# Tuning a minibinder against the phage baseplate protein gpV

The target is gpV, a phage baseplate assembly protein from the Rhizobium/Agrobacterium group, or possibly one domain of it. The site combines its N-terminal helix with nearby strands and loops.

Target sequence: MNELRDLLKRIVDAERRMSGMVRSGTVHEVDAENGTIRLMLGGTTEKPFLSPAIPYAQIGGALKLHSPPSIGQQMTIVGTGGDWRQSIAIPMTWSESNPSPGNKGDEHVLTFGPWTISLTGDALTIKGPKVFIDCGGSTFELTGGGLKMVAPDYDFQ

Starting binder, 81 residues: GPPRRYVLPLPFIDENGEEVELPIEFELSDPEEAALALEYFRRAFNVALMMGGSKEEVIEILQEHVDEVAKLLGIEITLRQ

Co-folded model of the target and the binder:
Amino acid sequence: MNELRDLLKRIVDAERRMSGMVRSGTVHEVDAENGTIRLMLGGTTEKPFLSPAIPYAQIGGALKLHSPPSIGQQMTIVGTGGDWRQSIAIPMTWSESNPSPGNKGDEHVLTFGPWTISLTGDALTIKGPKVFIDCGGSTFELTGGGLKMVAPDYDFQ
Amino acid sequence: GPPRRYVLPLPFIDENGEEVELPIEFELSDPEEAALALEYFRRAFNVALMMGGSKEEVIEILQEHVDEVAKLLGIEITLRQ
Repeated sequence: MNELRDLLKRIVDAERRMSGMVRSGTVHEVDAENGTIRLMLGGTTEKPFLSPAIPYAQIGGALKLHSPPSIGQQMTIVGTGGDWRQSIAIPMTWSESNPSPGNKGDEHVLTFGPWTISLTGDALTIKGPKVFIDCGGSTFELTGGGLKMVAPDYDFQ
Repeated sequence: GPPRRYVLPLPFIDENGEEVELPIEFELSDPEEAALALEYFRRAFNVALMMGGSKEEVIEILQEHVDEVAKLLGIEITLRQ
């Protein structure tokens, strides 16, 4: 009886310590419709150990963002144990397969496919195949083929 | 009091997204001792899930805890796969 109580105290303490730990993995599956991912937490290529489907962190207030994680992205699970429904996956940092798009302290850079958006002290740069701005009654479209502006009125000064 | 049979189902979702259950079965006459063993196995299962990188590793870790309690209590405890 006392030895069993001592075992229980030790395992409860171990569980508590491990439940506060951060566990990391790489994204194996993405379900953007439901806002979940599954992380590869270990195992081998042939028998990978995967998390269940876990929601990924996203801005979801008055400002709403839809920016799903990608396959191979490194993420961290916050919250653990037997109740995966109370866990959330958050982004980690760059990796060898997803390196930083910049290397200077005075620049801010965002990339996705052919797109680059960057800020420096000198410029805001937007690079990509097509910029389309739609304000309802007026549109602006810039491509490699040209610039098209359609509006009910044009005022040049 | 009389011996009673206890079955603790330990459900989880494996690396393939499939539901798995690992029942632990044993008999004890002392209900307080049984309650402690059941609680120990729930906690050990949570630890095994956090430590194991596969279904097979979870089973290995959990089996070690089952064997330890079986030895401590002098009883047979079965972990079904």

The binder's first helix lies along the target's Leu4, Leu7, Leu8, Ile11 and Met18, while a binder strand and loop reach the target's Arg38, Phe49 and Pro52. Each variant edits the running best, initially this starting design. All structures and binding changes come from computational prediction, and none is measured.

## 1. What does Gly17→Phe do in the second strand?

Predicted binding stays about the same. The binder's Gly17 only grazes the target's Arg38, and phenylalanine merely brushes Arg85, so the ring finds little to cover. Binder Met50 also loses its backbone hydrogen bond to the target's Arg23. The edit is dropped.

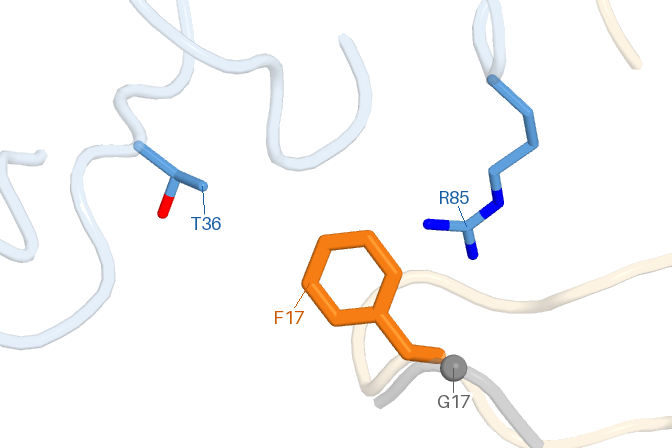
Gly17→Phe near target Thr36 and Arg85, with the old binder overlaid on the new pose, the old residue gray, the new orange and the target's residues blue. The close-ups each come from a single predicted structure, whose polar contacts are dashed; the description keeps to bonds found in a majority of the models.

## 2. How does Leu49→Glu + Glu68→Trp fare?

It ranks about level with the start, which stays. Tryptophan rests against the target's Leu7, as glutamate did. The pose shifts, position 49 loses its backbone hydrogen bond to the target's Arg23, and binder Glu15 loses its own to Arg38.

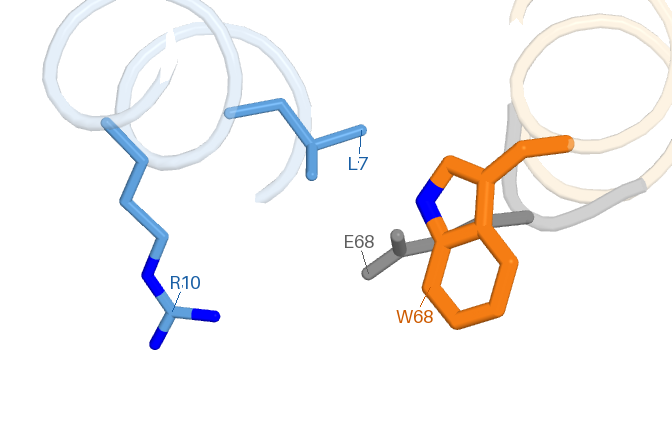
Glu68→Trp beside target Leu7 and Arg10.

## 3. What comes of Tyr40→Leu + Leu49→Val?

The pair is predicted to diminish binding and is discarded, with no reliable pose to inspect. Tyr40 spans the target's Leu7, Leu8 and Ile11, which a smaller leucine may cover less well. Valine also suits helices poorly and could disturb position 49's backbone bond to the target's Arg23.

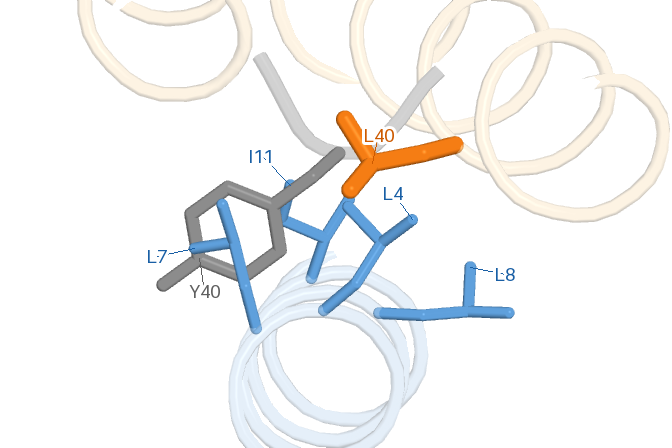
Tyr40→Leu among target Leu4, Leu7, Leu8 and Ile11.

## 4. How does the helix take Glu39→Val + Ala44→Lys?

This variant ranks lower and is set aside. Originally, Glu39 lies against the target's Leu8 and Ala44 against Ile11. The new pose is uncertain, but a long, charged lysine plausibly fits badly where a methyl group meets a hydrophobic surface. Valine may contribute too.

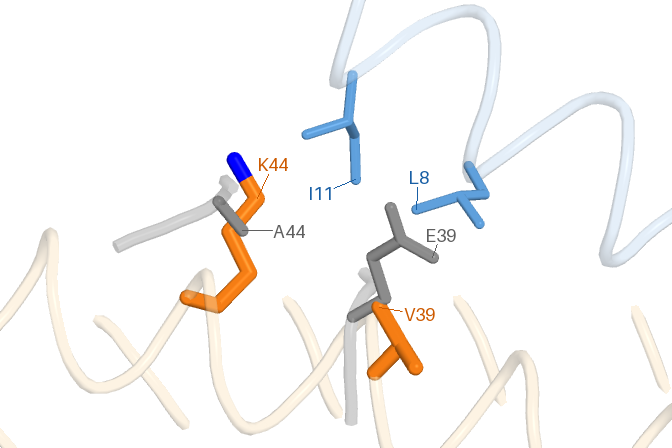
Ala44→Lys and Glu39→Val by target Leu8 and Ile11.

## 5. Does Met51→Gln make a difference?

Predicted binding hardly moves, and methionine stays. Both side chains lean on the target's Met18, suggesting that this spot at the end of the first helix accepts a polar residue of similar length.

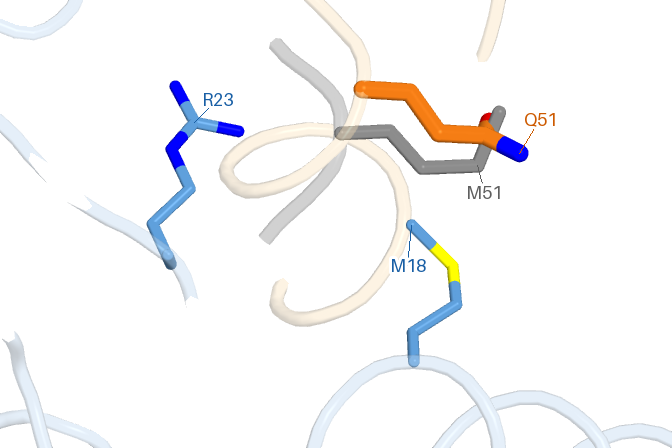
Met51→Gln near target Met18 and Arg23.

## 6. What about Val47→His + His65→Trp?

These edits are predicted to destabilize the complex and are not kept. Val47 nestles against the target's Ile11 and Glu15, while His65, in the second helix, just reaches Ile11. Either larger ring could crowd the target helix, though no dependable pose emerges to confirm it.

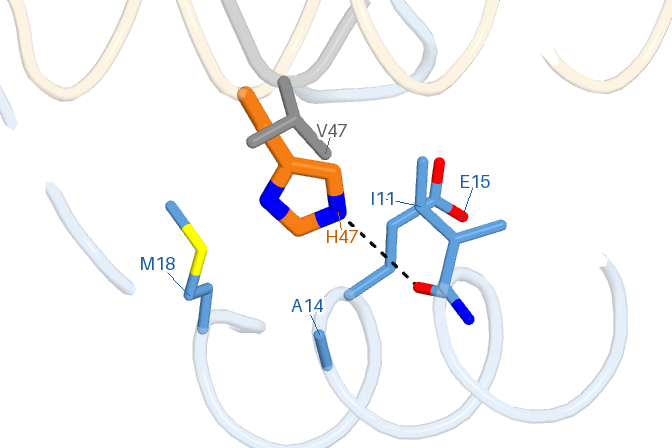
Val47→His facing target Ile11, Ala14, Glu15 and Met18.

## 7. Where does Asp14→Gln lead?

The ranking is essentially unchanged, so the start remains. Asp14, in the first strand, skims the target's Arg38, whereas glutamine finds no lasting partner. The pose shifts and backbone bonds to the target's Arg38 and Arg23 disappear, apparently at little cost.

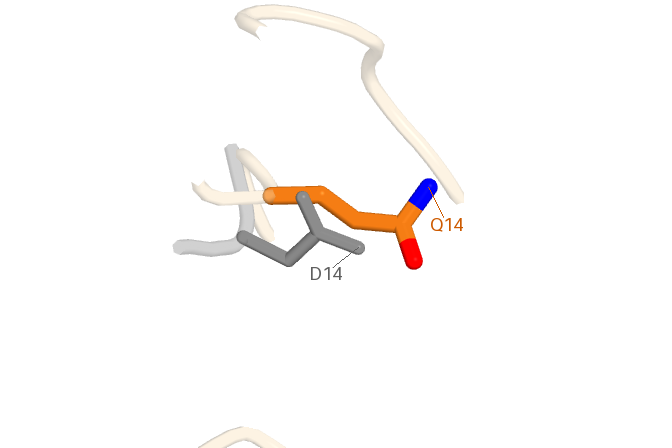
Asp14→Gln with the old binder overlaid on the new pose and no target residue close enough to draw.

## 8. What follows from Asn16→Glu + Ala37→Asp?

The variant ranks lower and is left behind, its placement uncertain. Asn16, in a loop, has only slight contact with the target's Arg38, as does Ala37 with Leu4. Aspartate may be the problem, since it favors helices less than alanine and brings charge near the target's leucines, but neither edit is tested alone.

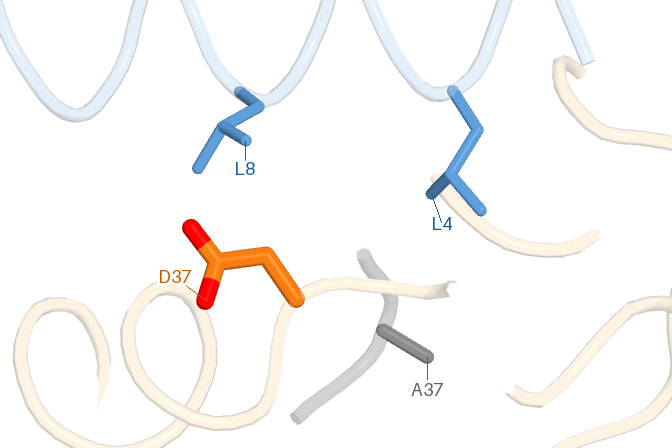
Ala37→Asp near target Leu4 and Leu8, with the variant overlaid on the earlier pose.

## 9. How does Arg43→Trp change the prediction?

It is predicted to diminish binding, so arginine stays. Arg43 lays its aliphatic stem across the target's Ile11 and Val12 and forms a salt bridge with Glu15. Tryptophan cannot supply that charge, a likely reason for the decline, although the variant has no trustworthy pose.

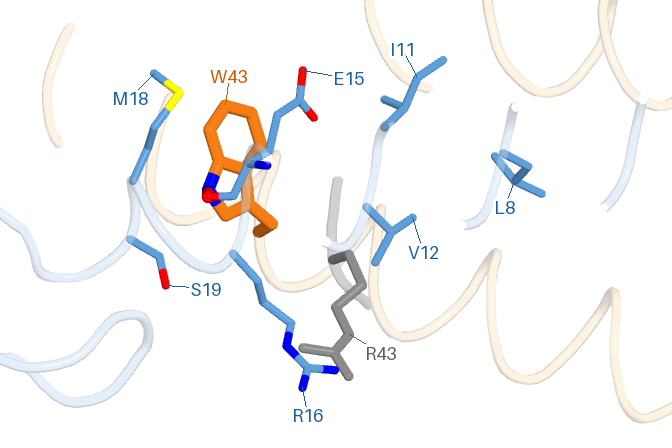
Arg43→Trp over the target helix, including Ile11, Val12 and Glu15.

## 10. What happens with Leu36→Phe + Glu68→Tyr?

Together they rank lower and are dropped, without a clear pose. Leu36 sits against the target's Leu4 and Arg5, and Glu68 against Leu7. Position 68 tolerates tryptophan in variant 2, which tentatively points to crowding by Phe36.

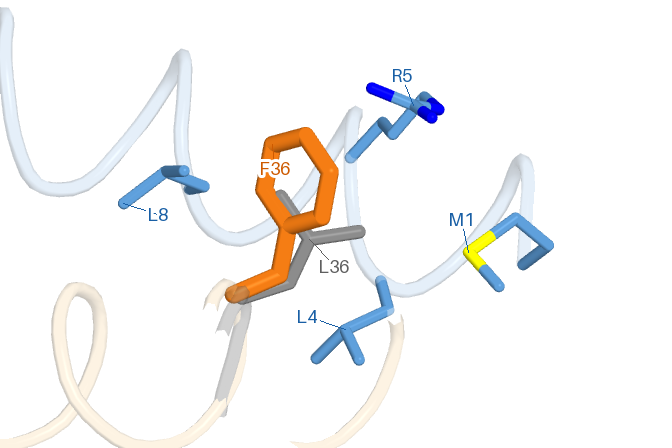
Leu36→Phe near target Met1, Leu4, Arg5 and Leu8, with the variant overlaid on the earlier pose.

## 11. What is the effect of Gly52→Ala + Lys55→Val?

The pair is predicted to boost binding and becomes the running best. Ala52 preserves the loop's backbone bond to the target's Arg23. In the second helix, Lys55 has no stable partner, but valine settles against the target's Phe49, as does binder Val58. Binder Leu49 also reaches the target's Trp84.

This added hydrophobic contact probably outweighs the loss of binder Glu15's backbone bond to the target's Arg38, though the edits share the credit.

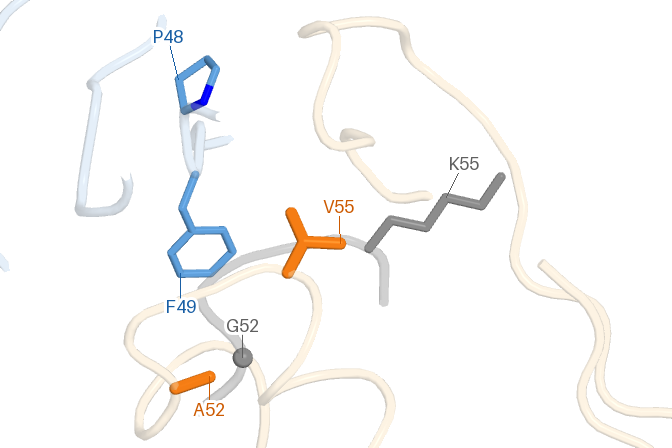
Gly52→Ala and Lys55→Val with target Pro48 and Phe49.

## 12. Does Leu36→Val + Asn46→Ser shift the ranking?

Not appreciably, and the running best holds. Valine retains the target's Leu4 and Arg5 and adds Leu8. Serine trades asparagine's hydrogen bond to the target's Gly82 backbone for bonds to Glu15 and the Gly81 backbone, apparently an even exchange.

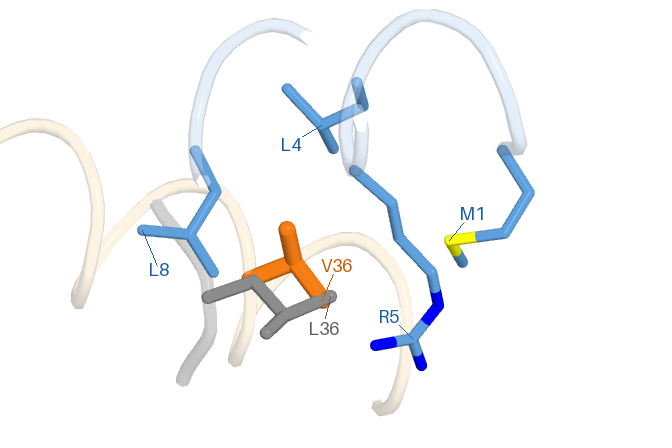
Leu36→Val among target Met1, Leu4, Arg5 and Leu8.

## 13. What does Leu49→Glu do on its own?

It ranks far higher and is carried forward. Like leucine, glutamate contacts the target's Trp84 and bonds to Arg23 through its backbone. Its carboxylate adds a hydrogen bond to Trp84 and a salt bridge to Arg85, and binder Pro11 gains a backbone bond to that same arginine.

Variant 2 contains this edit without any gain. The difference may reflect Trp68 there, or the Ala52 and Val55 background that now brings position 49 against the target's Trp84.

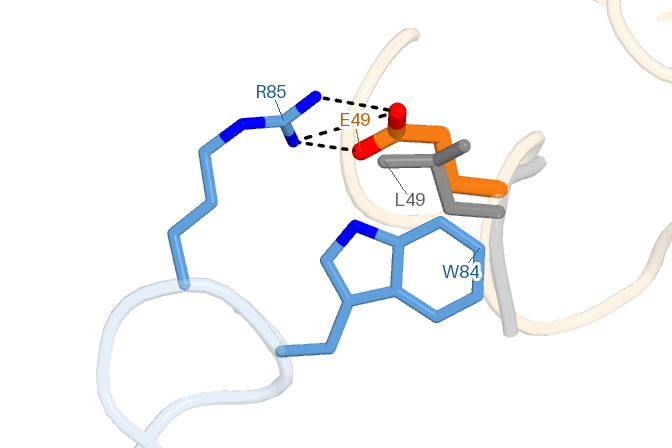
Leu49→Glu beside target Trp84 and Arg85.

## 14. How does Glu33→Val + Glu49→Arg compare?

It is predicted to destabilize the complex sharply, and both glutamates stay. Val33 still touches the target's Met1. Arg49 keeps the backbone bond to the target's Arg23 and lies against Trp84, but the Trp84 hydrogen bond and Arg85 salt bridge vanish, along with binder Pro11's bond. Charge reversal near the target's Arg85 is the likely culprit, though Val33 may add to it.

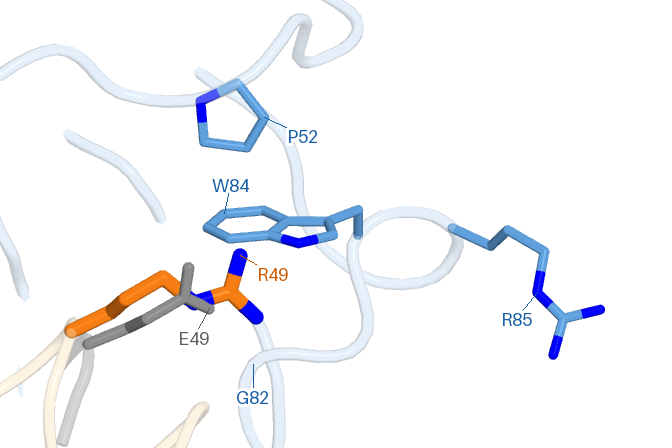
Glu49→Arg near target Pro52, Gly82, Trp84 and Arg85.

## 15. What results from Glu15→Tyr + Asn46→Leu?

These edits are predicted to stabilize the complex, giving a new running best. Tyrosine lies against the target's Lys47 and Pro48, which the loop's glutamate scarcely reaches. Leucine takes over asparagine's contact with the target's Asp83.

Binder Ile13 gains the target's Trp84, and binder Glu18 forms a salt bridge with Arg38, while binder Met50's backbone bond to Arg23 goes. Fuller loop coverage may explain the gain, but neither edit is isolated.

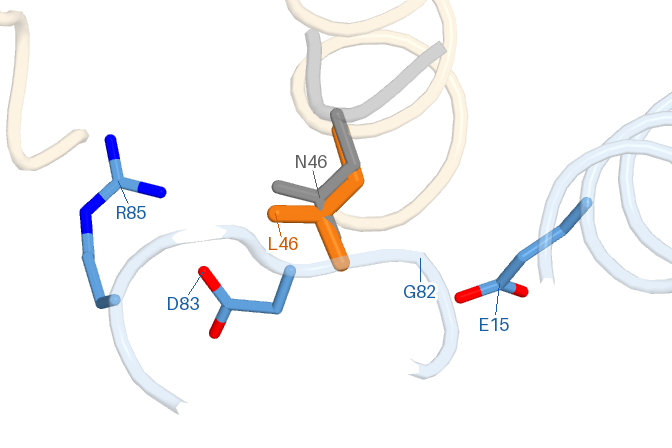
Asn46→Leu near target Glu15, Gly82, Asp83 and Arg85.

## 16. Where does Ile13→Gln + Val55→Tyr land?

It ranks far lower and is discarded. Ile13, in the first strand, rests on the target's Pro52 and Trp84, whereas glutamine meets Arg38 instead. Tyr55 keeps the target's Phe49 and adds a hydrogen bond to the Leu50 backbone.

Binder Gly17 and Glu18 lose their bonds to the target's Arg38, and binder Glu19 its salt bridge to Arg85. Removing a hydrophobic anchor may dislodge the strands, though the bulkier tyrosine could too.

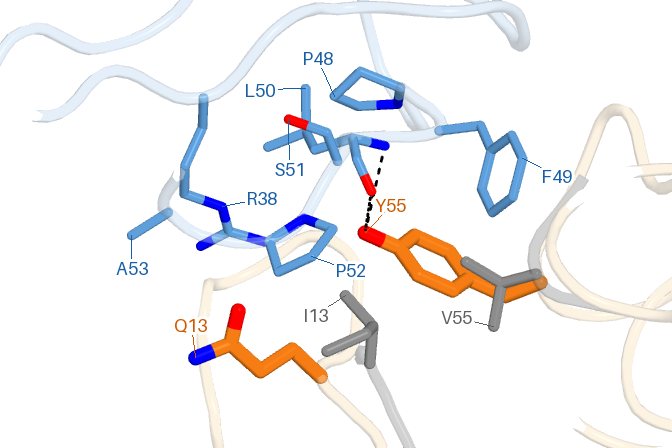
Ile13→Gln and Val55→Tyr with target Arg38 and the stretch from Pro48 to Ala53.

## 17. What does Glu33→Phe + Arg43→Asn bring?

The pair is predicted to diminish binding greatly and is not adopted. Phe33 keeps the contact with the target's Met1. Asn43 touches the target's Ile11 and Glu15 but gives up Val12 and the salt bridge. That loss echoes variant 9, although both variants that replace Glu33 also fall steeply, so either edit could matter.

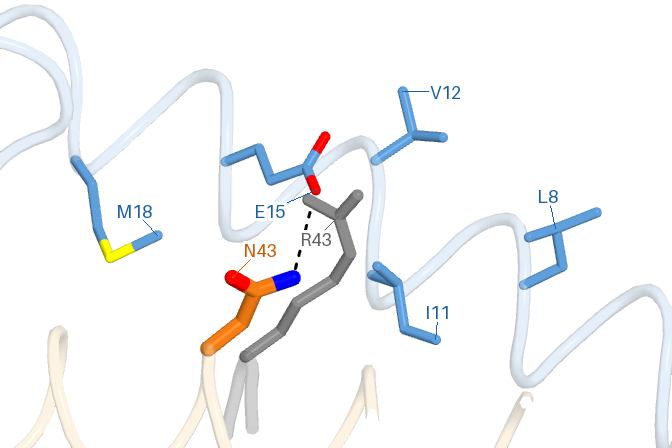
Arg43→Asn facing target Leu8, Ile11, Val12, Glu15 and Met18.

## What this target wants from a binder

The overall best is variant 15, carrying Glu15→Tyr + Asn46→Leu + Leu49→Glu + Gly52→Ala + Lys55→Val. It ranks far higher than the start and has a confidently predicted interface.

Final sequence: GPPRRYVLPLPFIDYNGEEVELPIEFELSDPEEAALALEYFRRAFLVAEMMAGSVEEVIEILQEHVDEVAKLLGIEITLRQ

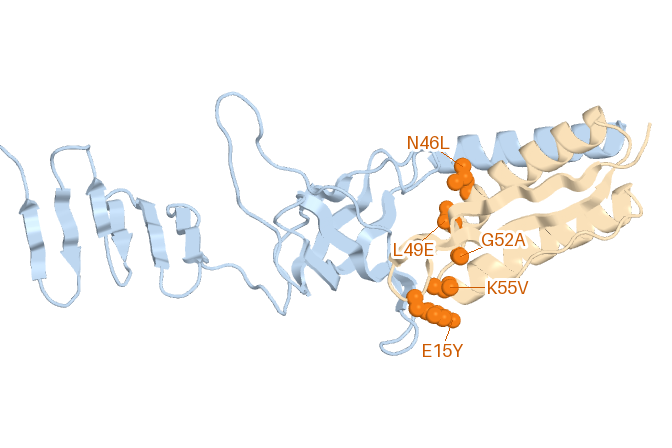
The final complex, with the target pale blue, the binder pale orange and side chains that differ from the start as orange spheres.

Along the target's helix, the predictions favor close hydrophobic packing from binder Leu36, Tyr40, Ala44 and Val47, with Arg43 pairing with the target's Glu15. At the target's loops, they favor binder Glu49 by Trp84 and Arg85, Ile13 by Pro52 and Trp84, Tyr15 by Lys47 and Pro48, and compact valines at 55 and 58 by Phe49. Binder Glu18 and Glu19 complement the target's Arg38 and Arg85, while Gln51 and Val36 are tolerated.

The predictions argue against extra bulk at binder positions 36 and 47, charge at 37 and 44, a smaller residue at 40, a polar one at 13, a positive one at 49, and replacing Arg43 or perhaps Glu33. Most of these warnings come from paired edits. The clearest evidence, from single edits, favors keeping Arg43 and placing glutamate at 49 once that position reaches the target's Trp84.